Engineer: What stands out most at this site is a tryptophan on a surface loop of the target, a broad aromatic face beside helices that carry both greasy and charged residues. The target is a phosphoribosyltransferase family protein from Streptosporangiaceae, possibly just one domain of it, and the binder is an 87-residue minibinder.
Target sequence: MRHAFTRQRLWRLTPDAFQAATRLLARAARDHLGEVRLVVGVGTGGSLPAYAIGTQVDARVVIVTAKHDTSGEIACDLGSLQALSRVEPLTGPFLVVGDICGSGATLAAVTAALRSLAEPRSMIRTAALCRHTDAEDGVPDLYVWDVADWVVFPWEYPPAKQPTSPLPLPMQVRTTCHPSTAESSPERRHAVMLPIRAGAGRPTSEREPRADEPRPERAR
Starting binder sequence: MFEEEKKRVDEILKEAAKKAKNEDDLNQLKAAGYGLKFLMSKEKLPEGRVDFIKEILRKVASKDPDLKEFAEEILELVEDYARRMRQ

A model of the two together, with the target as the first chain:
């Protein structure tokens, strides 16, 4: 019996999977954006992916932080990005990079803050290694793994104590926004744009999953 | 803090770029080096990230003879960084 049916799994990122994933994301970023001007890594978790992608697309890398405050709102520390905007106009294309897209709120907040500093009409795309099944529709623009379970990235504190499964070597980039939805004037593909589903993606992560404690009651 | 070590990482990566024959391996080496410099700019030591950077460097050293010495030099800098931060 596959354990995926009856228990939560912890995923682990290997160096080979990391190399393959960042290569795929770098190629996809060039396909979607052309020449990437700036890669914006989100948090400490986004920093290694951002550097790996940035070196492959020959772009400058800036790391920013975003944290939920006690009210649930996201506060962004854009210090390095603001400093850069004072020296030169911030022009796109931009790639915003995280390690995992949970609800998508963090990537959206960084994107909104970047838009307020950047030149108008600059293209911005978002990327993550992993997209959680709780993520809102249309986010991130680019990703590699769909995950329903927790991912323990090696850069997280503390390392997982329980057994982990390796993320498979990725074969392709995935997208949440198909290219035809905007450009070929398809009639009514805008449903993807509407539909950040309100109320979905409740934070259930206040309780860490335990290997010996199945959690089937994710009612939503 | 770690300013000399950051400069050393930059020097190693510049020399590696001259000798590299495999661009993918060079890109992995660069990611590890830039990752280390980022940690050197921070106050806290995330043990998991140090271990992952070491894994990347060991992989490059084992598979790429042109980059082996550079990966091993950066690996020494990672270990020195971790040792000093644990104190």
């Amino acid at each position: 019996m596959r354990h995926a049916f009856t228990r939560q799994r912890l995923w682990r990122l290997t160096p080979d999977a990391f190399q393959a994933a960042t290569r795929l994301l770098a190629r996809a970023a060039r396909d979607h954006l052309g020449e990437v001007r700036l890669v914006v890594g989100v948090g400490t978790g986004g920093s290694l992916p951002a550097y790996a992608i940035g070196t492959q697309v020959d772009a400058r890398v800036v790391i920013v932080t975003a944290k939920h405050d006690t009210s649930g709102e996201i506060a962004c520390d854009l210090g390095s990005l603001q400093a850069l905007s004072r020296v030169e106009p911030l022009t796109g294309p931009f790639l915003v990079v995280g390690d995992i897209c949970g609800s998508g709120a963090t990537l959206a907040a960084v994107t909104a803050a970047l838009r307020s500093l950047a030149e108008p009409r600059s293209m911005i795309r978002t990327a993550a290694l992993c997209r959680h099944t709780d993520a809102e529709d249309g986010v991130p623009d680019l990703y590699v793994w769909d995950v329903a379970d927790w991912v323990v990235f090696p850069w997280e504190y503390p390392p997982a104590k329980q057994p982990t499964s390796p993320l498979p070597l990725p074969m392709q980039v995935r997208t949440t926004c198909h290219p035809s939805t905007a450009e070929s004037s398809p009639e009514r593909r805008h449903a993807v744009m509407l539909p950040i589903r309100a109320g979905a993606g409740r934070p259930t992560s206040e309780r860490e999953p335990r290997a010996d404690e199945p959690r089937p009651e994710r009612a939503r | 803090m770690f300013e000399e070590e950051k400069k050393r990482v930059d020097e190693i990566l510049k020399e590696a770029a001259k000798k590299a024959k495999n661009e993918d391996d060079l890109n992995q080496l660069k990611a590890a080096g830039y990752g280390l410099k980022f940690l050197m700019s921070k106050e806290k030591l995330p043990e998991g990230r140090v271990d992952f950077i070491k894994e990347i460097l060991r992989k490059v050293a084992s598979k790429d003879p042109d980059l082996k010495e550079f990966a091993e030099e950066i690996l020494e800098l990672v270990e020195d960084y971790a040792r000093r931060m644990r104190q």
Which residues meet in the starting design?

Analyst: The tryptophan is target W155, and binder helix 3 covers it. There F52 packs against a pocket formed by target L13, T14, P15, F18, L48, P154 and W155, while R49 reaches T44, S47 and W155. Binder helix 2 runs along target Y51, A52, T55 and Q56, with F38 packed among T44, S47, Y51 and I63. Charge pairs sit at the edges: binder D24 with target R23, and binder K59 with target D16. All of this is modelled. No experiment stands behind any of it: the structures and the effects on binding are computed, not measured.

Engineer: Trial 1 is D24W, in binder helix 2. Is binding to the target preserved in the D24W variant?

Analyst: No, it's predicted to be much reduced, and the starting design remains the baseline. D24 makes a salt bridge with target R23, and its backbone hydrogen-bonds to target Q19. With tryptophan there, the model no longer settles on a trustworthy arrangement of the two proteins, so there are no new contacts to read. A likely reason is charge: tryptophan is bulky and neutral, and cannot pair with an arginine as an aspartate does.

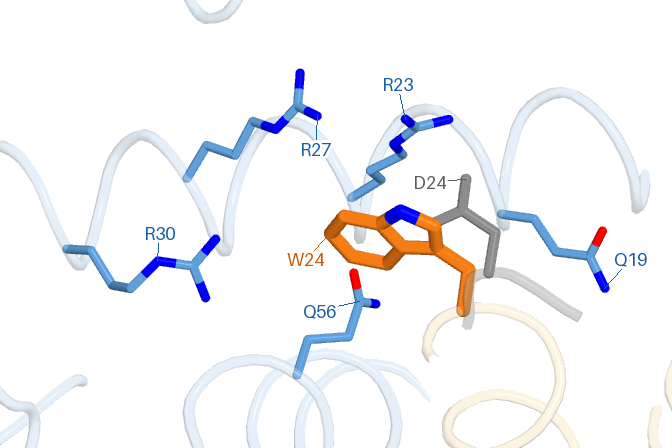
Close-up of D24W, with the old side chain in gray, the new one in orange and target residues including Q19, R23 and Q56 in blue. In every panel, a dashed line is a polar contact in that particular model; a bond that most other predictions lack is treated as absent in the text.

Engineer: Trial 2 moves to helix 3 with R49D. Is complex formation with the target favoured or disfavoured by R49D?

Analyst: Strongly disfavoured, by prediction, so the baseline is unchanged. R49 hydrogen-bonds to T44 and S47 of the target and packs on T44 and W155, and its backbone bonds to the backbone of P154. The aspartate variant gives no reliable pose. Aspartate is shorter and carries the opposite charge, so it probably cannot replace the arginine's reach across this polar edge and onto the tryptophan.

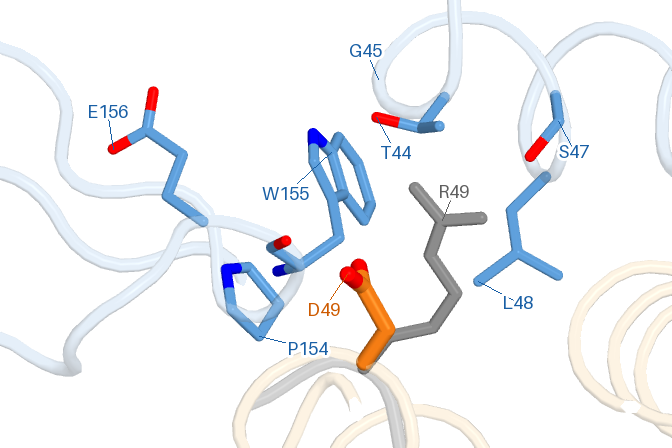
Close-up of R49D, the variant laid onto the earlier design's pose, with target residues including T44, S47, L48, P154 and W155.

Engineer: Trial 3 is F52V, at the helix 3 residue that sits in the greasy pocket. Is binding to the target diminished in the F52V variant?

Analyst: Yes, markedly diminished in the prediction, and the baseline stands. The phenylalanine touches seven target residues, from L13 through F18 on one side to L48, P154 and W155 on the other. Once valine replaces it, the computed complex loses its definition. Valine is still hydrophobic, so the likely problem is size: it is too small to fill the space the aromatic ring occupies.

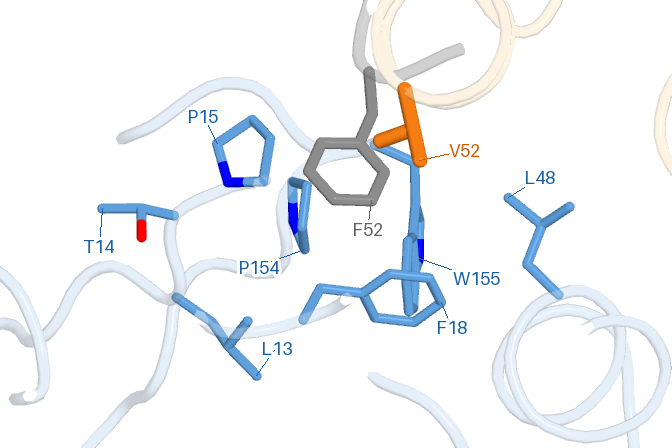
Close-up of F52V, with target residues L13, T14, P15, F18, L48, P154 and W155.

Engineer: Trial 4 is D25N, next door to D24 on helix 2. Is binding to the target preserved in the D25N variant?

Analyst: Preserved and improved, according to the prediction, so D25N is carried forward and becomes the baseline. D25 makes only marginal contact with target Q19, whereas N25 hydrogen-bonds to it. A neutral amide plausibly suits a glutamine better than a carboxylate does here. Other modelled contacts appear too: binder Q28 bonds to the backbone of P15, I53 packs on L48, and K59 packs on P15. The gain may therefore not belong to the Q19 bond alone.

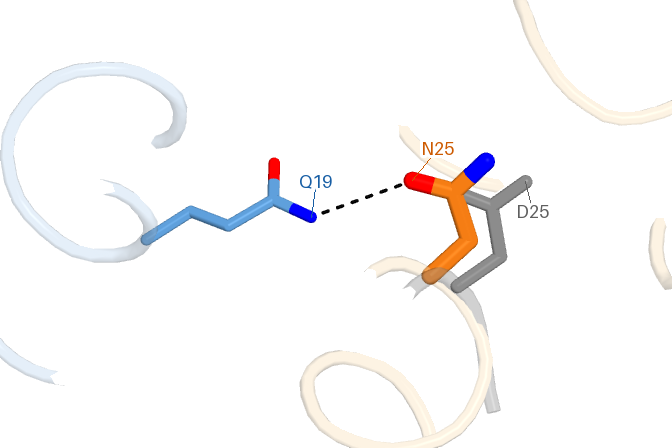
Close-up of D25N, with target residue Q19.

Engineer: Trial 5 returns to position 49 with R49K, now on the D25N baseline. Is complex formation with the target favoured or disfavoured by R49K?

Analyst: Neither; predicted formation is essentially unaffected, and the baseline keeps its arginine. K49 hydrogen-bonds to the backbone of T44 and to S47, and it packs on T44, L48 and W155 of the target. Against that, binder N27 loses its packing on T55. Lysine shares arginine's positive charge and much of its length, which probably explains why it substitutes so evenly.

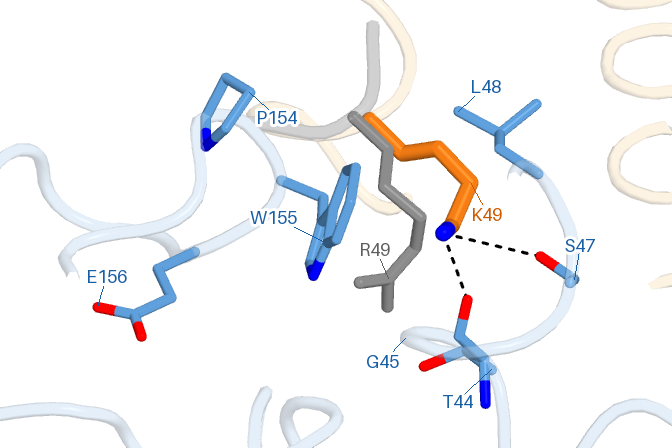
Close-up of R49K, with target residues including T44, S47, L48, P154 and W155.

Engineer: Trial 6 is N27R, on the helix 2 face that meets target T55 and Q56. Is binding to the target diminished in the N27R variant?

Analyst: Yes, heavily diminished by prediction, and the baseline is kept. The contacts only partly show why. R27 still packs on T55 and Q56, just as the asparagine does, and binder Y34 and F52 even pick up contacts with T55 and L48. What disappears lies elsewhere: the N25 bond to Q19 and the R49 bond to T44. The added bulk and positive charge may disturb the fit, but that is a guess.

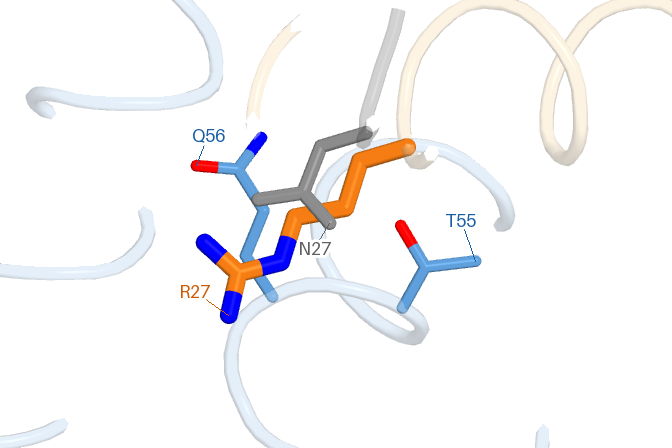
Close-up of N27R, with target residues T55 and Q56.

Engineer: Trial 7 is R49H, a third replacement at that helix 3 position. Is binding to the target preserved in the R49H variant?

Analyst: Preserved and improved, the model predicts, so R49H joins D25N in the new baseline. H49 hydrogen-bonds to the backbone of T44 and packs on T44, L48 and W155. Helix 2 also shifts its contacts: N27's backbone now bonds to T55, A31 packs on Y51, and Y34 packs on T55. There is a price, since D24's backbone and N25 lose their bonds to Q19, and Q28 loses its bond to P15. One plausible advantage is that histidine combines a polar group with an aromatic ring, which suits a place between a threonine and a tryptophan.

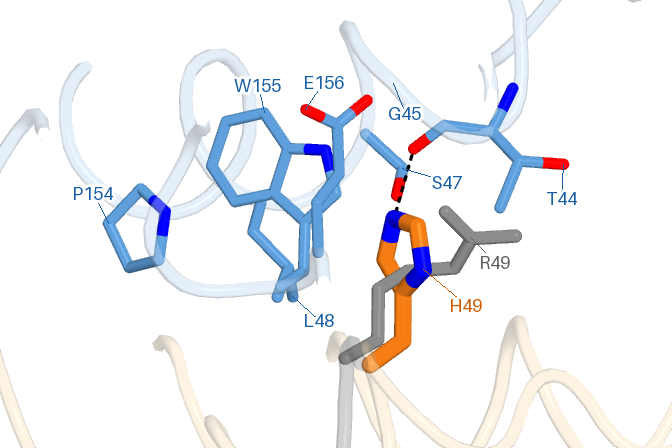
Close-up of R49H, with target residues including T44, S47, L48, P154 and W155.

Engineer: Trial 8 is F52Y, which keeps the ring in the pocket and adds a hydroxyl. Is complex formation with the target favoured or disfavoured by F52Y?

Analyst: Disfavoured, and by a wide margin in the prediction; the baseline keeps F52. In the baseline this phenylalanine packs on target P15, F18, L48, P154 and W155. With tyrosine, the model cannot place the binder with any certainty. The two side chains differ only by the hydroxyl, so its polarity or its extra size is probably unwelcome among such hydrophobic neighbours.

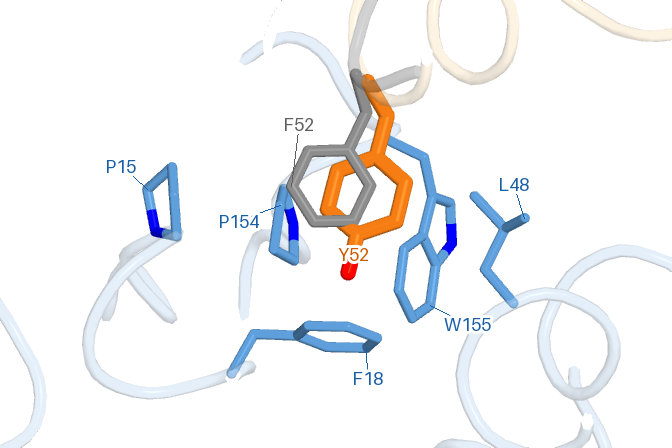
Close-up of F52Y, the variant laid onto the earlier design's pose, with target residues P15, F18, L48, P154 and W155.

Engineer: Trial 9 is Y34L, in the middle of the helix 2 contact surface. Is binding to the target diminished in the Y34L variant?

Analyst: No, it is predicted to be undiminished, though not improved either, so the baseline keeps Y34. The tyrosine packs on target Y51 and T55; the leucine keeps Y51 and gives up T55. Contact with Y51 seems to need a hydrophobic side chain here more than an aromatic one.

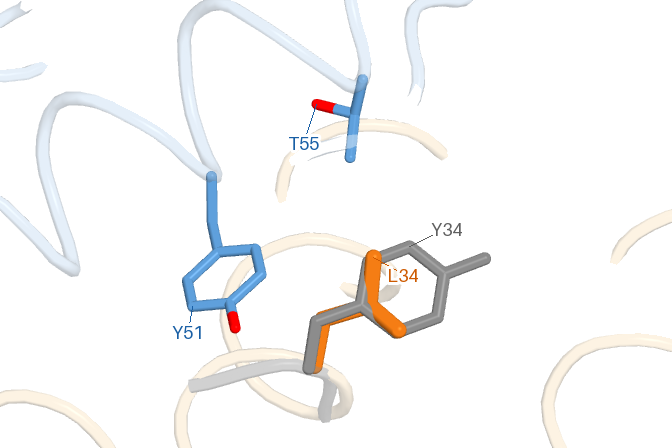
Close-up of Y34L, with target residues Y51 and T55.

Engineer: Trial 10 is E55D, on helix 3 beside target P15. Is binding to the target preserved in the E55D variant?

Analyst: Yes, essentially preserved in the prediction, and the baseline stays as it is. E55 packs on P15, while the shorter D55 hardly reaches it. Losing that contact costs little, which suggests it contributes little.

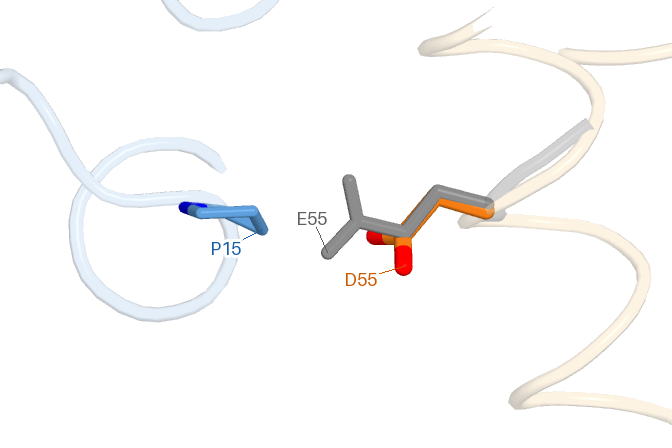
Close-up of E55D, with target residue P15.

Engineer: Trial 11 is I53T, next to F52 on helix 3. Is complex formation with the target favoured or disfavoured by I53T?

Analyst: Neither; the model expects formation to be about the same, and I53 remains in the baseline. The isoleucine packs on target L48, and the smaller, more polar threonine makes only slight contact with it. L48 still has F52 and H49 against it in the baseline, which may be why this loss is tolerated.

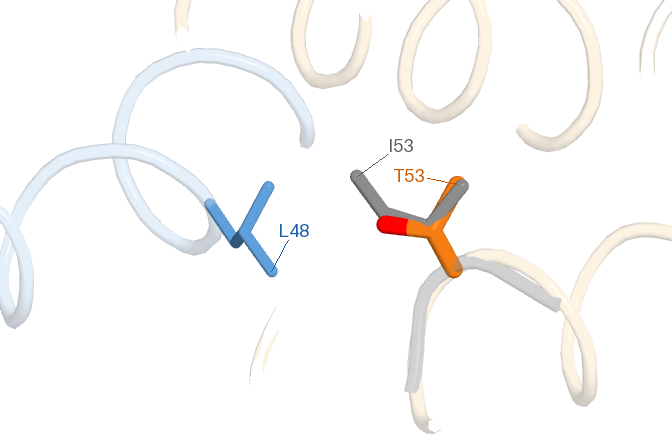
Close-up of I53T, with target residue L48.

Engineer: Trial 12 is F38T, at the helix 2 phenylalanine that packs among T44, S47, Y51 and I63. Is binding to the target diminished in the F38T variant?

Analyst: Yes, greatly diminished by prediction, so the baseline holds. T38 gains a hydrogen bond to target Y51 but loses the packing on all four residues. The single polar contact apparently does not make up for the lost hydrophobic bulk.

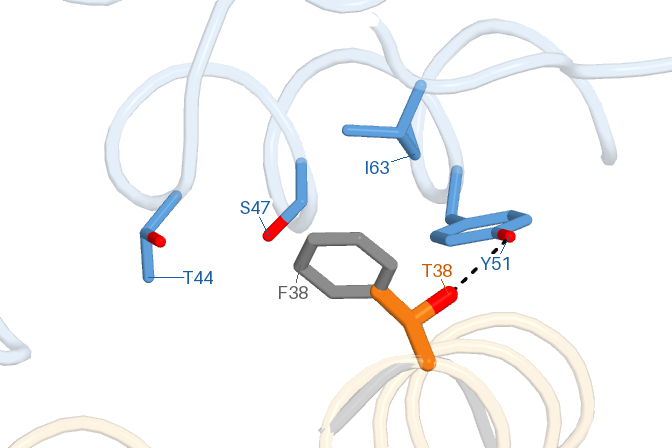
Close-up of F38T, with target residues T44, S47, Y51 and I63.

Engineer: Trial 13 is F52T, back in the pocket beside W155. Is binding to the target preserved in the F52T variant?

Analyst: No, it's predicted to be severely reduced, and F52 stays in the baseline. The phenylalanine's contacts with P15, F18, L48, P154 and W155 have no readable replacement, because the modelled pose is again unreliable. Threonine is both smaller and more polar than phenylalanine, and either difference could hurt in this pocket.

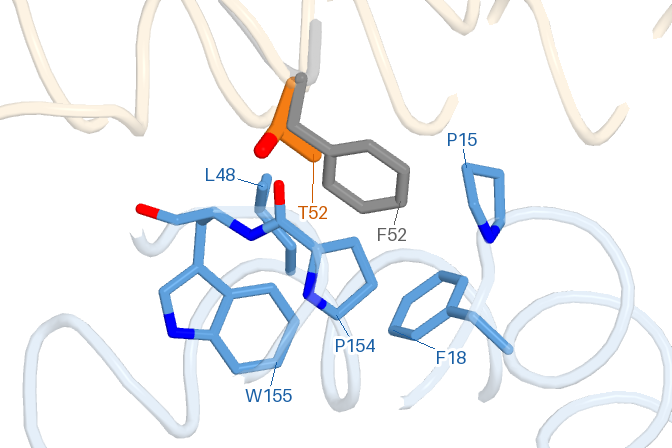
Close-up of F52T, the variant laid onto the earlier design's pose, with target residues P15, F18, L48, P154 and W155.

Engineer: Trial 14 is E55L, a hydrophobic side chain beside P15. Is complex formation with the target favoured or disfavoured by E55L?

Analyst: Neither; predicted formation is unaffected, and the baseline keeps its glutamate. L55 packs on target P15 just as E55 does. The hydrophobic side chain finds no additional partner, so there is no visible source of gain.

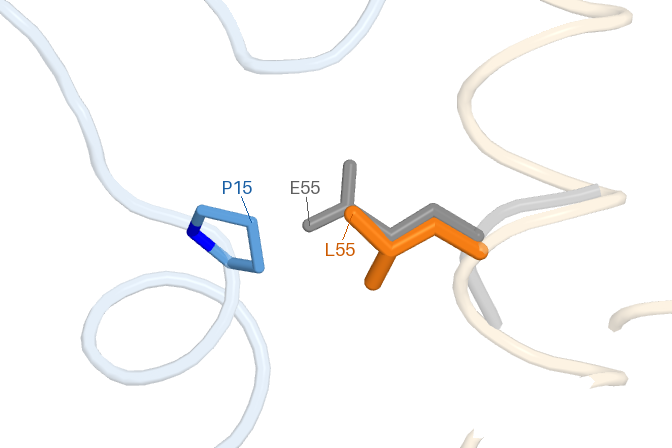
Close-up of E55L, with target residue P15.

Engineer: Trial 15 is G35K, where helix 2 passes close to target L48 and Y51. Is binding to the target diminished in the G35K variant?

Analyst: Yes, strongly diminished according to the prediction, and the baseline is retained. Glycine makes only faint contact with L48 and Y51. K35 hydrogen-bonds to S47 and packs on L48, yet the whole binder moves: K42 loses its bond to T44, and H49 loses both its bond to the T44 backbone and its packing on L48. A long side chain probably needs room that this close approach does not offer.

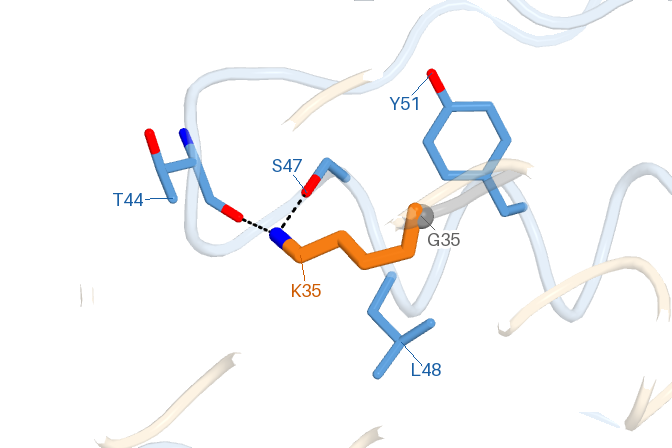
Close-up of G35K, with target residues T44, S47, L48 and Y51.

Engineer: Trial 16 is A31M, on helix 2 facing target Y51 and A52. Is binding to the target preserved in the A31M variant?

Analyst: Yes, essentially preserved, the model suggests, and the baseline keeps the alanine. M31 holds the packing on Y51 and A52 and adds L48, while N27's backbone loses its bond to T55. The added hydrophobic contact and the lost bond may offset each other.

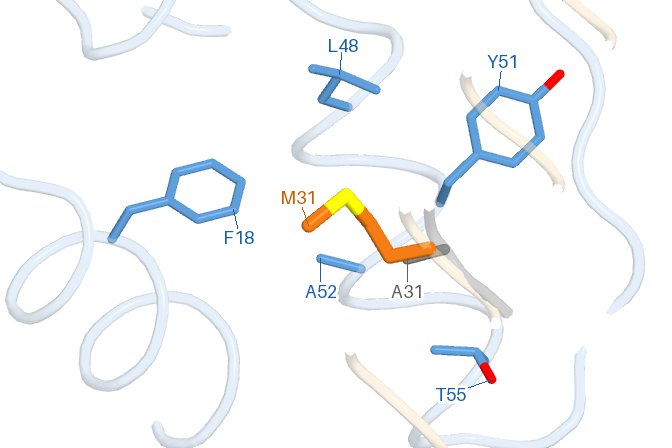
Close-up of A31M, with target residues including L48, Y51, A52 and T55.

Engineer: Trial 17 is N27Q, a slightly longer amide facing T55 and Q56. Is complex formation with the target favoured or disfavoured by N27Q?

Analyst: Neither; formation is predicted to be unchanged, and N27 stays in the baseline. Q27 keeps every contact of the asparagine: the backbone bond to T55 and the packing on T55 and Q56. The two side chains share the same neutral amide, so a similar result is unsurprising.

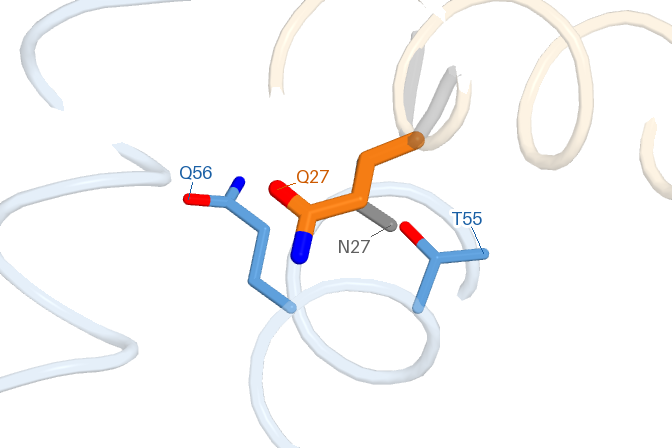
Close-up of N27Q, with target residues T55 and Q56.

Engineer: Trial 18 is E47W, on helix 3 against target Y157. Is binding to the target diminished in the E47W variant?

Analyst: No, it is undiminished by prediction, but it gains nothing clear, so the baseline keeps E47. The backbone bond to Y157 and the packing on Y157 both survive, and W47 adds packing on target R218. That extra contact brings no evident benefit, and the contacts do not say why.

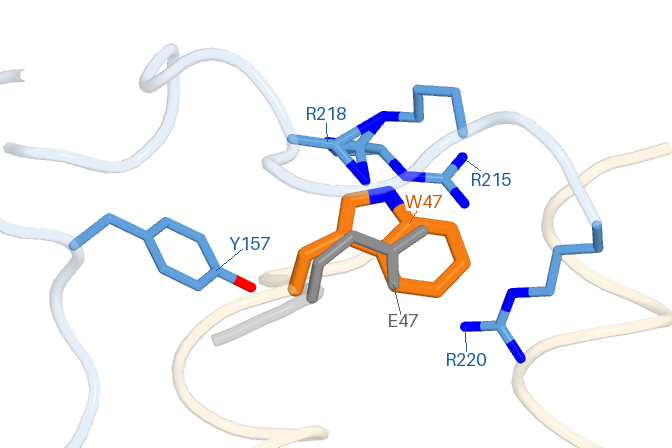
Close-up of E47W, with target residues including Y157 and R218.

Engineer: Which design is the overall best, then, and how does it compare with the start?

Analyst: It is the baseline carrying D25N and R49H, predicted to be far better than the starting design, with a confidently modelled interface.
Final binder sequence: MFEEEKKRVDEILKEAAKKAKNEDNLNQLKAAGYGLKFLMSKEKLPEGHVDFIKEILRKVASKDPDLKEFAEEILELVEDYARRMRQ

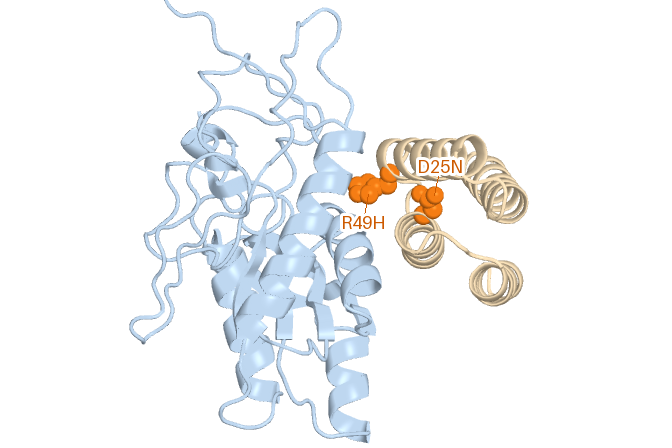
The whole final complex, target in pale blue and binder in pale orange, with the side chains that differ from the start shown as orange spheres.

Engineer: What does this target want from a binder?

Analyst: Above all, the predictions favor a phenylalanine at binder position 52, in the pocket of P15, F18, L48, P154 and W155. Valine, threonine and tyrosine all fare far worse there, so both a smaller side chain and an added hydroxyl are best avoided. F38 looks like a second anchor, among T44, S47, Y51 and I63, though only threonine is tried against it.

Beside W155, position 49 favors a side chain that can both bond to T44 and pack. Histidine comes out best, arginine and lysine are close to each other, and aspartate is to be avoided. At the edge, an acidic residue at 24 suits target R23, and tryptophan does not replace it. N25 helps when introduced, but its bond to Q19 is absent from the final model, so how it helps there remains uncertain.

Where helix 2 runs close to the target, the predictions favor keeping glycine at 35 over lysine, and a neutral amide at 27 over arginine. Positions 31, 34, 47, 53 and 55 tolerate the changes tried, which makes them reasonable places to adjust other properties, but extra contacts there bring no predicted gain.